Client: The target is an RNase III domain-containing protein from Emiliania huxleyi.

Target sequence: MSLAPEQREWTPPDAGDRPEAAEMLSRLTPGTLAYLGDAVYEQSVRERLLWPPSRIDSLTSRVQRLVRAEGQEALLRATVAGFGLSEEEQEWVRRGRNSAGRGPRRLHPSVYRAATGFECLVGYLHITDRDRCAALLEFCHGLGEPPEEETLDEEGGP

Starting binder: MSRYKKLLKVLREIAQEELSPESYEIAYIIAKRLYADAKRKGNGGLSEEDIKELKRIIEKLKKKAQ

Folding the sequences together gives this model.
């Protein structure tokens, strides 16, 4: 037996491992957190849309629409206004924005930076506070599934 | 300004801006949640006029998202 199995057996810390999370944060970059957050957010979108079952091509198309950077800018704006971020959470959004490069040519740099800021926030919460991360993702998905179309029909409004 | 009024303001801005369909779809999802919360109770202190505007924003976002 060698020491290699121990290094091959690395597992991510649980959200409850705050001393481990704090050490991870001290050594991780905002770009690395955004890299993680991209995957975490996409997983949450896939899970949200998985049910009820649909054809795979419809699922893939709808997932793609929700995970594209263009939509993540709007999502970040809505999150800042409606979810209520702590000062530390806002700082990680800023760090993510500032760590982003220019991004794809088709995107305005500000859009790409905002998307990176959102992903950084998701990655940060994923490793530091799983319940808060889940609450953010529920906000992003509009959980509480209103009835189809929300019967916006009338009421005798003034 | 309450978070719900701040969110309504952002949704109004998104609905008026020239943005991607992805932006409108996400805003639509969030706007429907805000409306559902307001229906359940006086969430965030949204006025009756705010609720009427939110209904209009939801329809506009739905159309712009396709």
């Amino acid at each position: 037996m060698s020491l290699a199995p121990e290094q091959r057996e690395w597992t991510p810390p649980d959200a409850g491992d705050r001393p481990e999370a704090a050490e991870m944060l001290s050594r991780l970059t905002p770009g690395t957190l955004a890299y993680l957050g991209d995957a975490v957010y996409e997983q949450s979108v896939r899970e949200r849309l998985l049910w009820p079952p649909s054809r795979i091509d419809s699922l893939t198309s709808r997932v793609q629409r929700l995970v594209r950077a263009e939509g993540q800018e709007a999502l970040l704006r809505a999150t800042v206004a409606g979810f209520g971020l702590s000062e530390e959470e806002q700082e990680w959004v800023r760090r993510g924005r500032n760590s982003a490069g220019r991004g794809p040519r088709r995107l305005h740099p500000s859009v790409y930076r905002a998307a990176t800021g959102f992903e950084c926030l998701v990655g940060y919460l994923h490793i530091t506070d799983r319940d808060r991360c889940a609450a953010l993702l529920e906000f992003c998905h509009g959980l509480g599934e209103p009835p189809e179309e929300e019967t916006l029909d009338e009421e005798g409004g003034p | 300004m309450s978070r719900y009024k701040k969110l309504l303001k952002v949704l109004r801005e998104i609905a008026q801006e020239e943005l991607s369909p992805e932006s409108y779809e996400i805003a639509y999802i969030i706007a429907k949640r805000l409306y559902a919360d307001a229906k359940r109770k006086g969430n965030g202190g949204l006025s009756e006029e705010d609720i009427k505007e939110l209904k209009r924003i939801i329809e506009k976002l739905k159309k712009k998202a396709q």

Consultant: Every structure and binding outcome here is predicted rather than measured.

Client: Is the binder's Lys39Ala variant predicted to bind the target more strongly?

Consultant: No, it appears to bind far more weakly. Lys39, in the binder's second helix, only grazes target Thr151, yet with alanine there the binder has no reliable placement. So slight a contact doesn't explain the loss. The starting binder remains the incumbent, the best design so far.

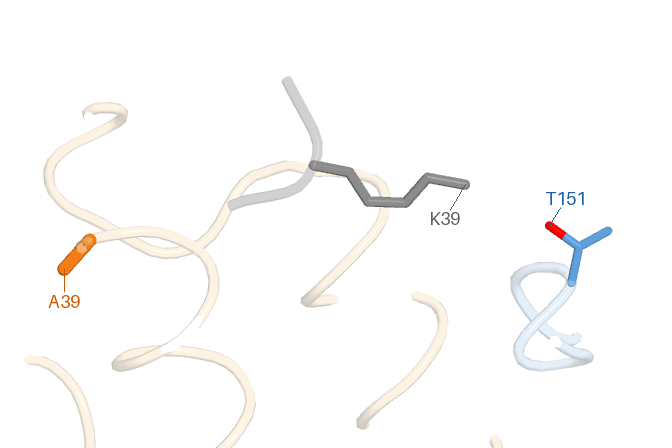
Lys39Ala near target Thr151, overlaid on the earlier pose, with the old side chain gray, the new one orange and target residues blue. Each close-up shows one of several predicted models, with close polar atoms joined by dashes; a bond that most other predictions lack is treated as absent in the text.

Client: Real talk, is Val10Met bad news for binding?

Consultant: No, good news: predicted binding rises. Val10, in the binder's first helix, rests against target Arg77 and Ala81. Methionine keeps those and adds Ala78, probably because its longer, flexible chain follows the helix surface better. The binder also shifts, with its Ile14 moving from target Ala74 to Arg77 and its Leu7 leaving target Phe139. This design becomes the incumbent.

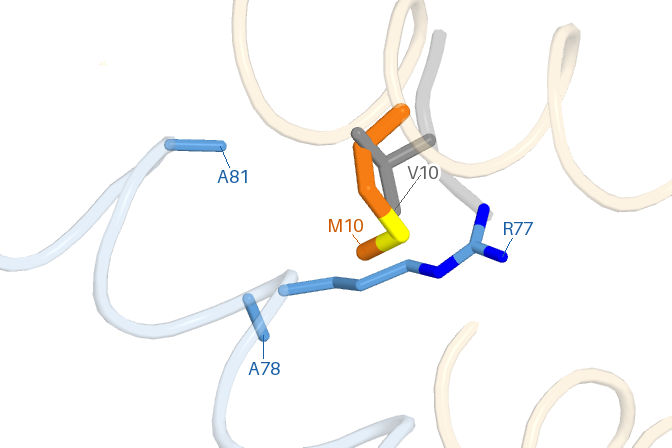
Val10Met with target Arg77, Ala78 and Ala81.

Client: Suppose Arg3Thr goes in. What happens to binding?

Consultant: Predicted binding decreases sharply. Arg3, early in the binder's first helix, hydrogen-bonds to the backbone of target Gly82 and lies against Gly82 and Phe139. Threonine keeps only the packing against Gly82 and seems too short for the rest. The incumbent stands.

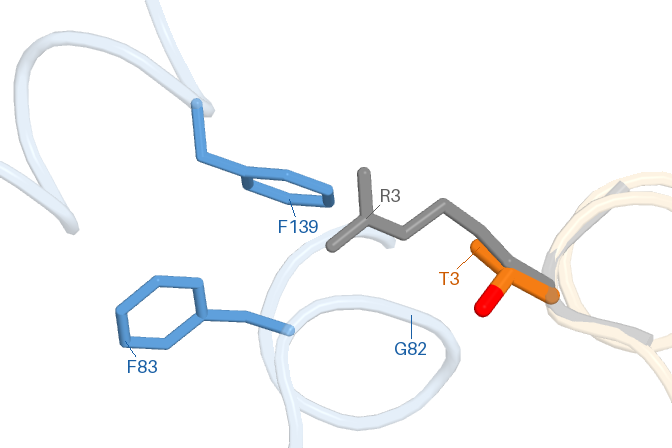
Arg3Thr with target Gly82, Phe83 and Phe139.

Client: Is binding impaired by Glu25Trp?

Consultant: Yes, badly impaired in the prediction. Glu25, in the binder's second helix, forms salt bridges with target Arg65 and Arg68. Tryptophan offers those positive side chains bulk without a countercharge, which may be why no dependable complex emerges. Glu25 stays.

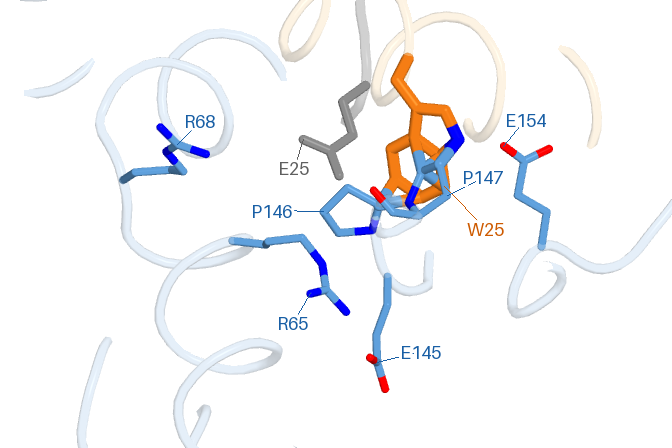
Glu25Trp with target residues including Arg65, Arg68 and Glu145.

Client: Does Ile30Val + Asp37Val make this a weaker binder?

Consultant: Yes, it is predicted to be much weaker. On the binder's second helix, Ile30 sits against target Ala74 and Leu143, while Asp37 just brushes target Gly142. With both replaced, the binder's position becomes uncertain. Shortening Ile30 could loosen a hydrophobic contact, but the mutations can't be judged separately. Neither is kept.

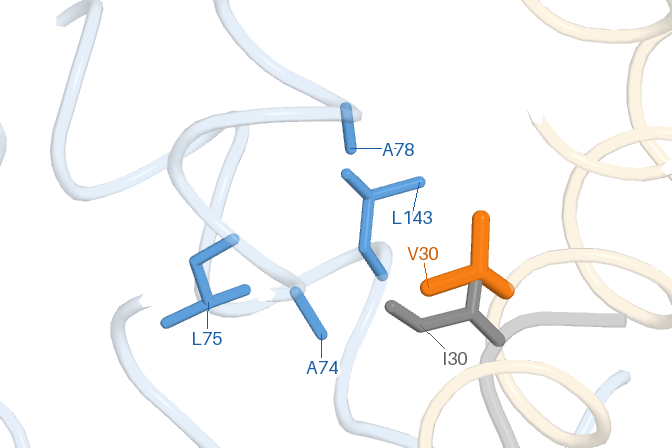
Ile30Val with target Ala74, Leu75, Ala78 and Leu143.

Client: True or false: relative to the incumbent, Ser23Tyr + Ala36Thr would favor binding.

Consultant: False; it is expected to disfavor binding heavily. In the binder's second helix, Ser23 skims target Glu70 and Ala36 lies against target Pro147. Neither replacement holds a lasting contact. The binder moves, and its Glu25 and Ile29 lose their grip on target Arg65. Larger side chains may not fit the original arrangement, though either could be responsible. The incumbent stands.

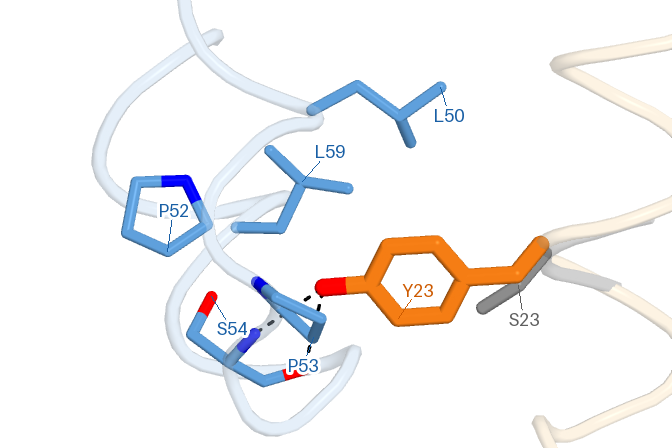
Ser23Tyr with target Leu50, Pro52, Pro53, Ser54 and Leu59, the old binder overlaid on the new pose.

Client: Is the Glu25Gln variant predicted to bind more strongly?

Consultant: No, it appears to bind far more weakly. Glutamine is close to glutamate in shape but can't form the salt bridges to target Arg65 and Arg68, and the binder finds no convincing position. Together with the tryptophan result, this suggests that the negative charge itself matters. Glu25 stays.

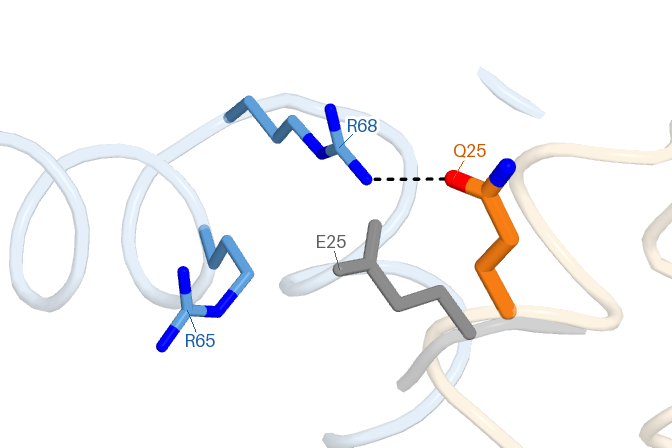
Glu25Gln with target Arg65 and Arg68.

Client: Is Ile26Tyr + Lys32Met bad news for binding?

Consultant: No, it's neutral news: predicted binding is about the same. Both sit in the binder's second helix. Ile26 touches target Gly71 and Ala74, whereas tyrosine lies across Arg65, Arg68, Glu70 and Gly71 and hydrogen-bonds to the Arg65 backbone. Met32 keeps lysine's contact with target Pro147 and adds Glu150 and Leu152. However, binder Lys6, Glu22 and Glu25 each lose some packing, which may cancel the gains. The incumbent stays.

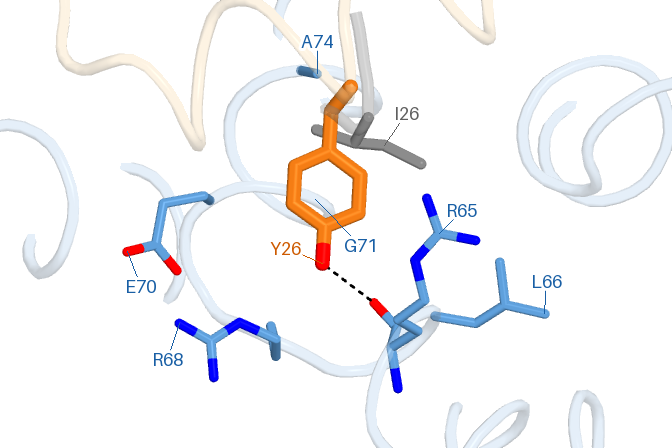
Ile26Tyr with target Arg65, Leu66, Arg68, Glu70, Gly71 and Ala74.

Client: If Arg33Phe is introduced, what happens to binding?

Consultant: Computed binding decreases steeply. Arg33, in the binder's second helix, lies along target Gly142, Leu143 and Pro147 and hydrogen-bonds to the loop backbone at Glu145 and Pro146. A phenyl ring can't donate such bonds, a plausible reason why the variant has no clear docking position. Arg33 is retained.

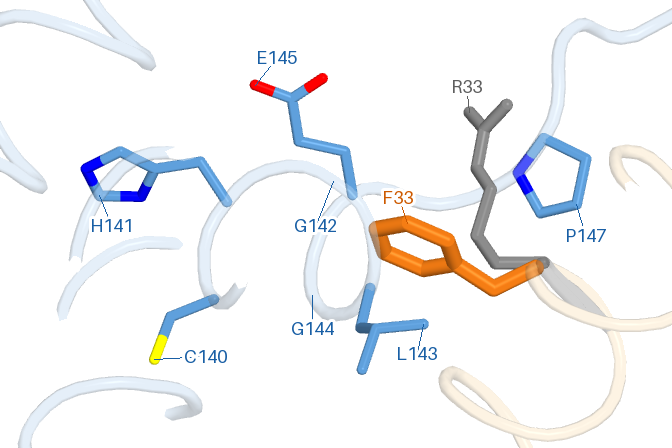
Arg33Phe overlaid on the earlier pose, with target residues including Gly142, Leu143, Glu145 and Pro147.

Client: Is binding impaired by Lys6Arg + Ile26Met?

Consultant: Not at all; it's predicted to be enhanced. In the binder's first helix, Arg6 keeps lysine's packing against target Ala81 and adds a hydrogen bond to that residue's backbone. Binder Met26 keeps isoleucine's contacts with target Gly71 and Ala74 and extends to Leu66 and Gly144, so its flexible chain seems to span neighboring helices. Either mutation or both could account for the gain, and both join Val10Met in the new incumbent.

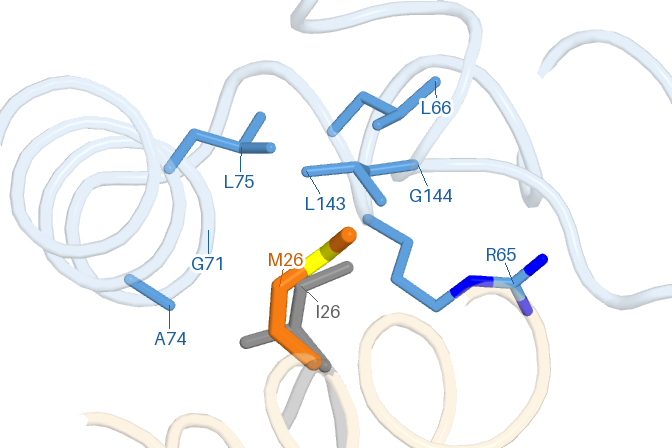
Ile26Met with target residues including Leu66, Gly71, Ala74 and Gly144.

Client: Does Ile30Phe make this a weaker binder?

Consultant: Yes, far weaker as modelled. The ring keeps isoleucine's contacts with target Ala74 and Leu143 and adds Leu75 and Ala78. But binder Met26 loses target Leu66 and Ala74, and binder Ile29 loses target Glu145. The extra bulk seems to gain its contacts at its neighbors' expense. Ile30 stays.

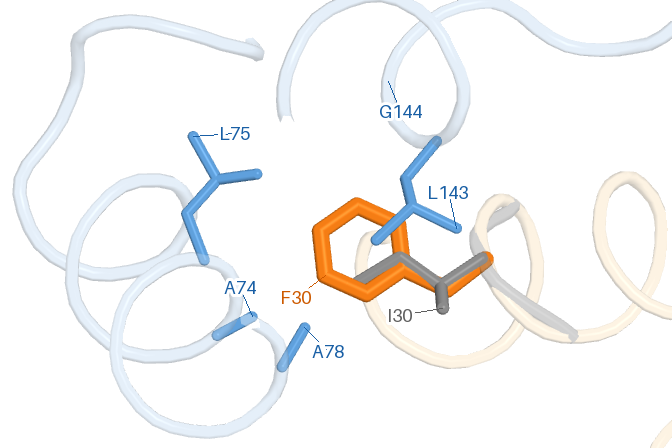
Ile30Phe with target Ala74, Leu75, Ala78, Leu143 and Gly144.

Client: True or false: relative to the incumbent, Met10Gln would favor binding.

Consultant: False; it would strongly disfavor predicted binding. Binder Met10 covers target Arg77, Ala78 and Ala81, and with glutamine there is no trustworthy bound arrangement. The side chains are similar in length, so the likely problem is a polar amide facing alanine methyl groups. Met10 stays.

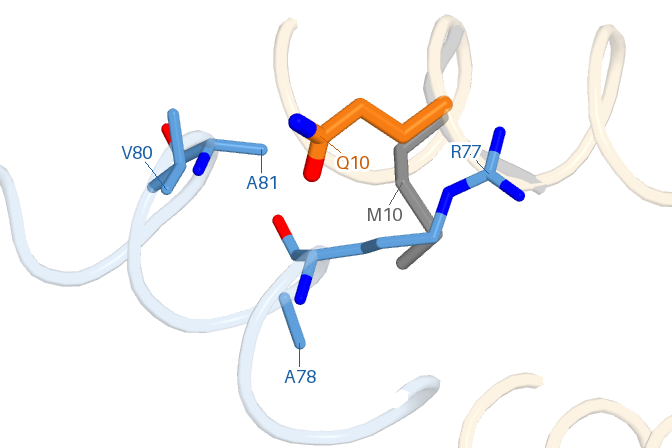
Met10Gln overlaid on the earlier pose, with target Arg77, Ala78, Val80 and Ala81.

Client: Is the Met10Asp + Ser23Tyr variant predicted to bind more strongly?

Consultant: No, it appears to bind much more weakly. The binder has no settled placement, so nothing reliably replaces Met10's packing or Ser23's faint touch on target Glu70. A short, charged aspartate probably suits the target's alanines poorly, even with Arg77 nearby. But Ser23Tyr also appears in an earlier losing pair, so the blame can't be divided. Neither is kept.

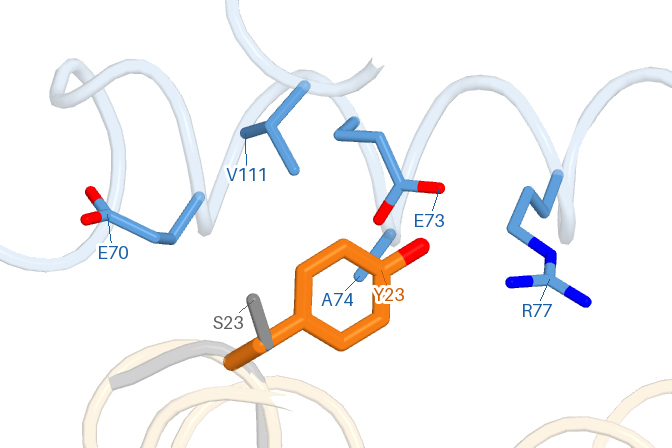
Ser23Tyr overlaid on the earlier pose, with target Glu70, Glu73, Ala74, Arg77 and Val111.

Client: Frankly, is Met10Ile + Tyr35Leu bad news for binding?

Consultant: Yes, predicted binding suffers greatly. Like the original valine, binder Ile10 branches near the backbone and touches target Arg77 and Ala81 but misses Ala78. In the binder's second helix, Tyr35 rests on target Leu152, while leucine finds no stable partner. Binder Ile58 loses Leu152 too, and a new salt bridge from binder Glu13 to target Arg77 doesn't compensate. Either mutation may contribute, and the incumbent stands.

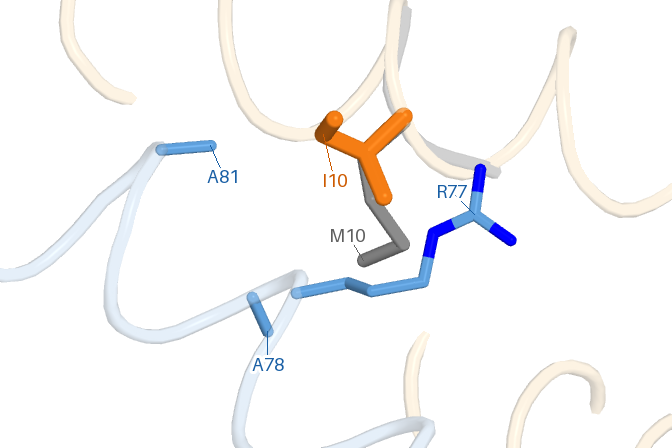
Met10Ile with target Arg77, Ala78 and Ala81.

Client: What happens to binding with Ser20His?

Consultant: It is expected to decrease a great deal. Ser20, in the loop after the binder's first helix, is only just in reach of target Glu70, and histidine is equally marginal against target His108. That explains little. The cost may be indirect: despite some new contacts elsewhere, binder Arg3 loses its hydrogen bond to target Gly82, and binder Ile29 and Ile58 come away from target Arg65 and Leu152, respectively. Ser20 stays.

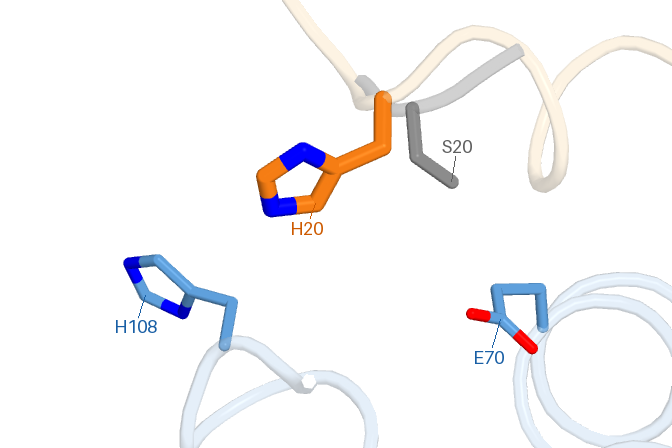
Ser20His with target Glu70 and His108.

Client: Is binding impaired by Glu17Ala + Lys55Leu?

Consultant: Yes, the prediction is that it's impaired. Glu17, in that same binder loop, forms a salt bridge with target Arg77 that alanine can't make. Position 55, in the binder's third helix, has no consistent target contact before or after, though nearby Ile58 loses target Leu152. The missing salt bridge is the simplest explanation, but it isn't tested alone. Neither is kept.

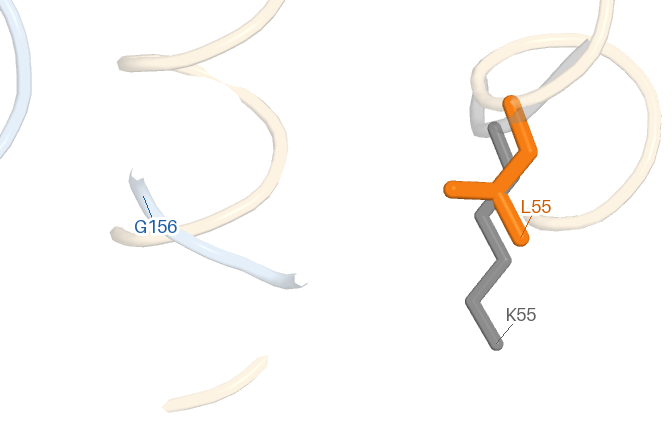
Lys55Leu with target Gly156.

Client: Does Met10Phe make this a weaker binder?

Consultant: Yes, weaker in the prediction. Phenylalanine keeps target Arg77 and Ala78 but loses Ala81, and binder Arg33 loses the hydrogen bond it now makes to the backbone of target Gly142. The loss is milder than with glutamine, which suggests that nonpolar character helps but a rigid ring fits less well than methionine. Met10 stays.

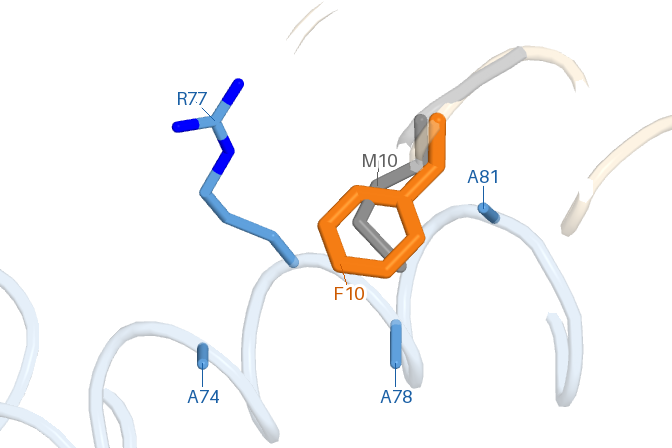
Met10Phe with target Ala74, Arg77, Ala78 and Ala81.

Client: Which design is best overall?

Consultant: The one carrying Lys6Arg + Val10Met + Ile26Met. It is predicted to bind far better than the starting binder, and its interface is modelled with confidence.

Its sequence: MSRYKRLLKMLREIAQEELSPESYEMAYIIAKRLYADAKRKGNGGLSEEDIKELKRIIEKLKKKAQ

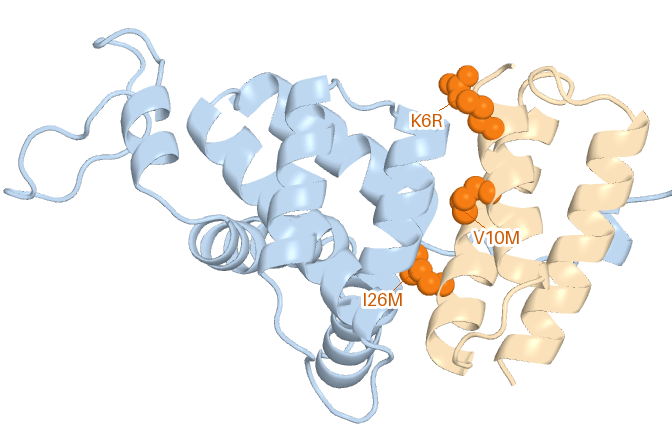
The final complex, with the target pale blue, the binder pale orange and the side chains from Lys6Arg, Val10Met and Ile26Met as orange spheres.

Client: So what does this target want from a binder?

Consultant: The predictions favor a well-fitted nonpolar center. The clearest case is a flexible methionine at binder position 10, against target Arg77, Ala78 and Ala81. Isoleucine suits position 30, against target Ala74 and Leu143. Methionine at 26 and arginine at 6 are favored as a pair.

Around that center, they favor polar anchors: glutamate at binder position 25 for target Arg65 and Arg68, probably glutamate at 17 for target Arg77, and arginines at 3 and 33 that hydrogen-bond to the target's backbone. Binder Tyr35 and Ala36, against target Leu152 and Pro147, also look worth keeping, though that evidence comes from paired mutations.

In the binder, they disfavor polar or aromatic replacements at 10, a bulky ring at 30, losing the charge at 25 and removing those backbone hydrogen bonds. Even lightly engaged Ser20 and Lys39 are sensitive to change, and extra contacts at one position can be offset by what its neighbors lose.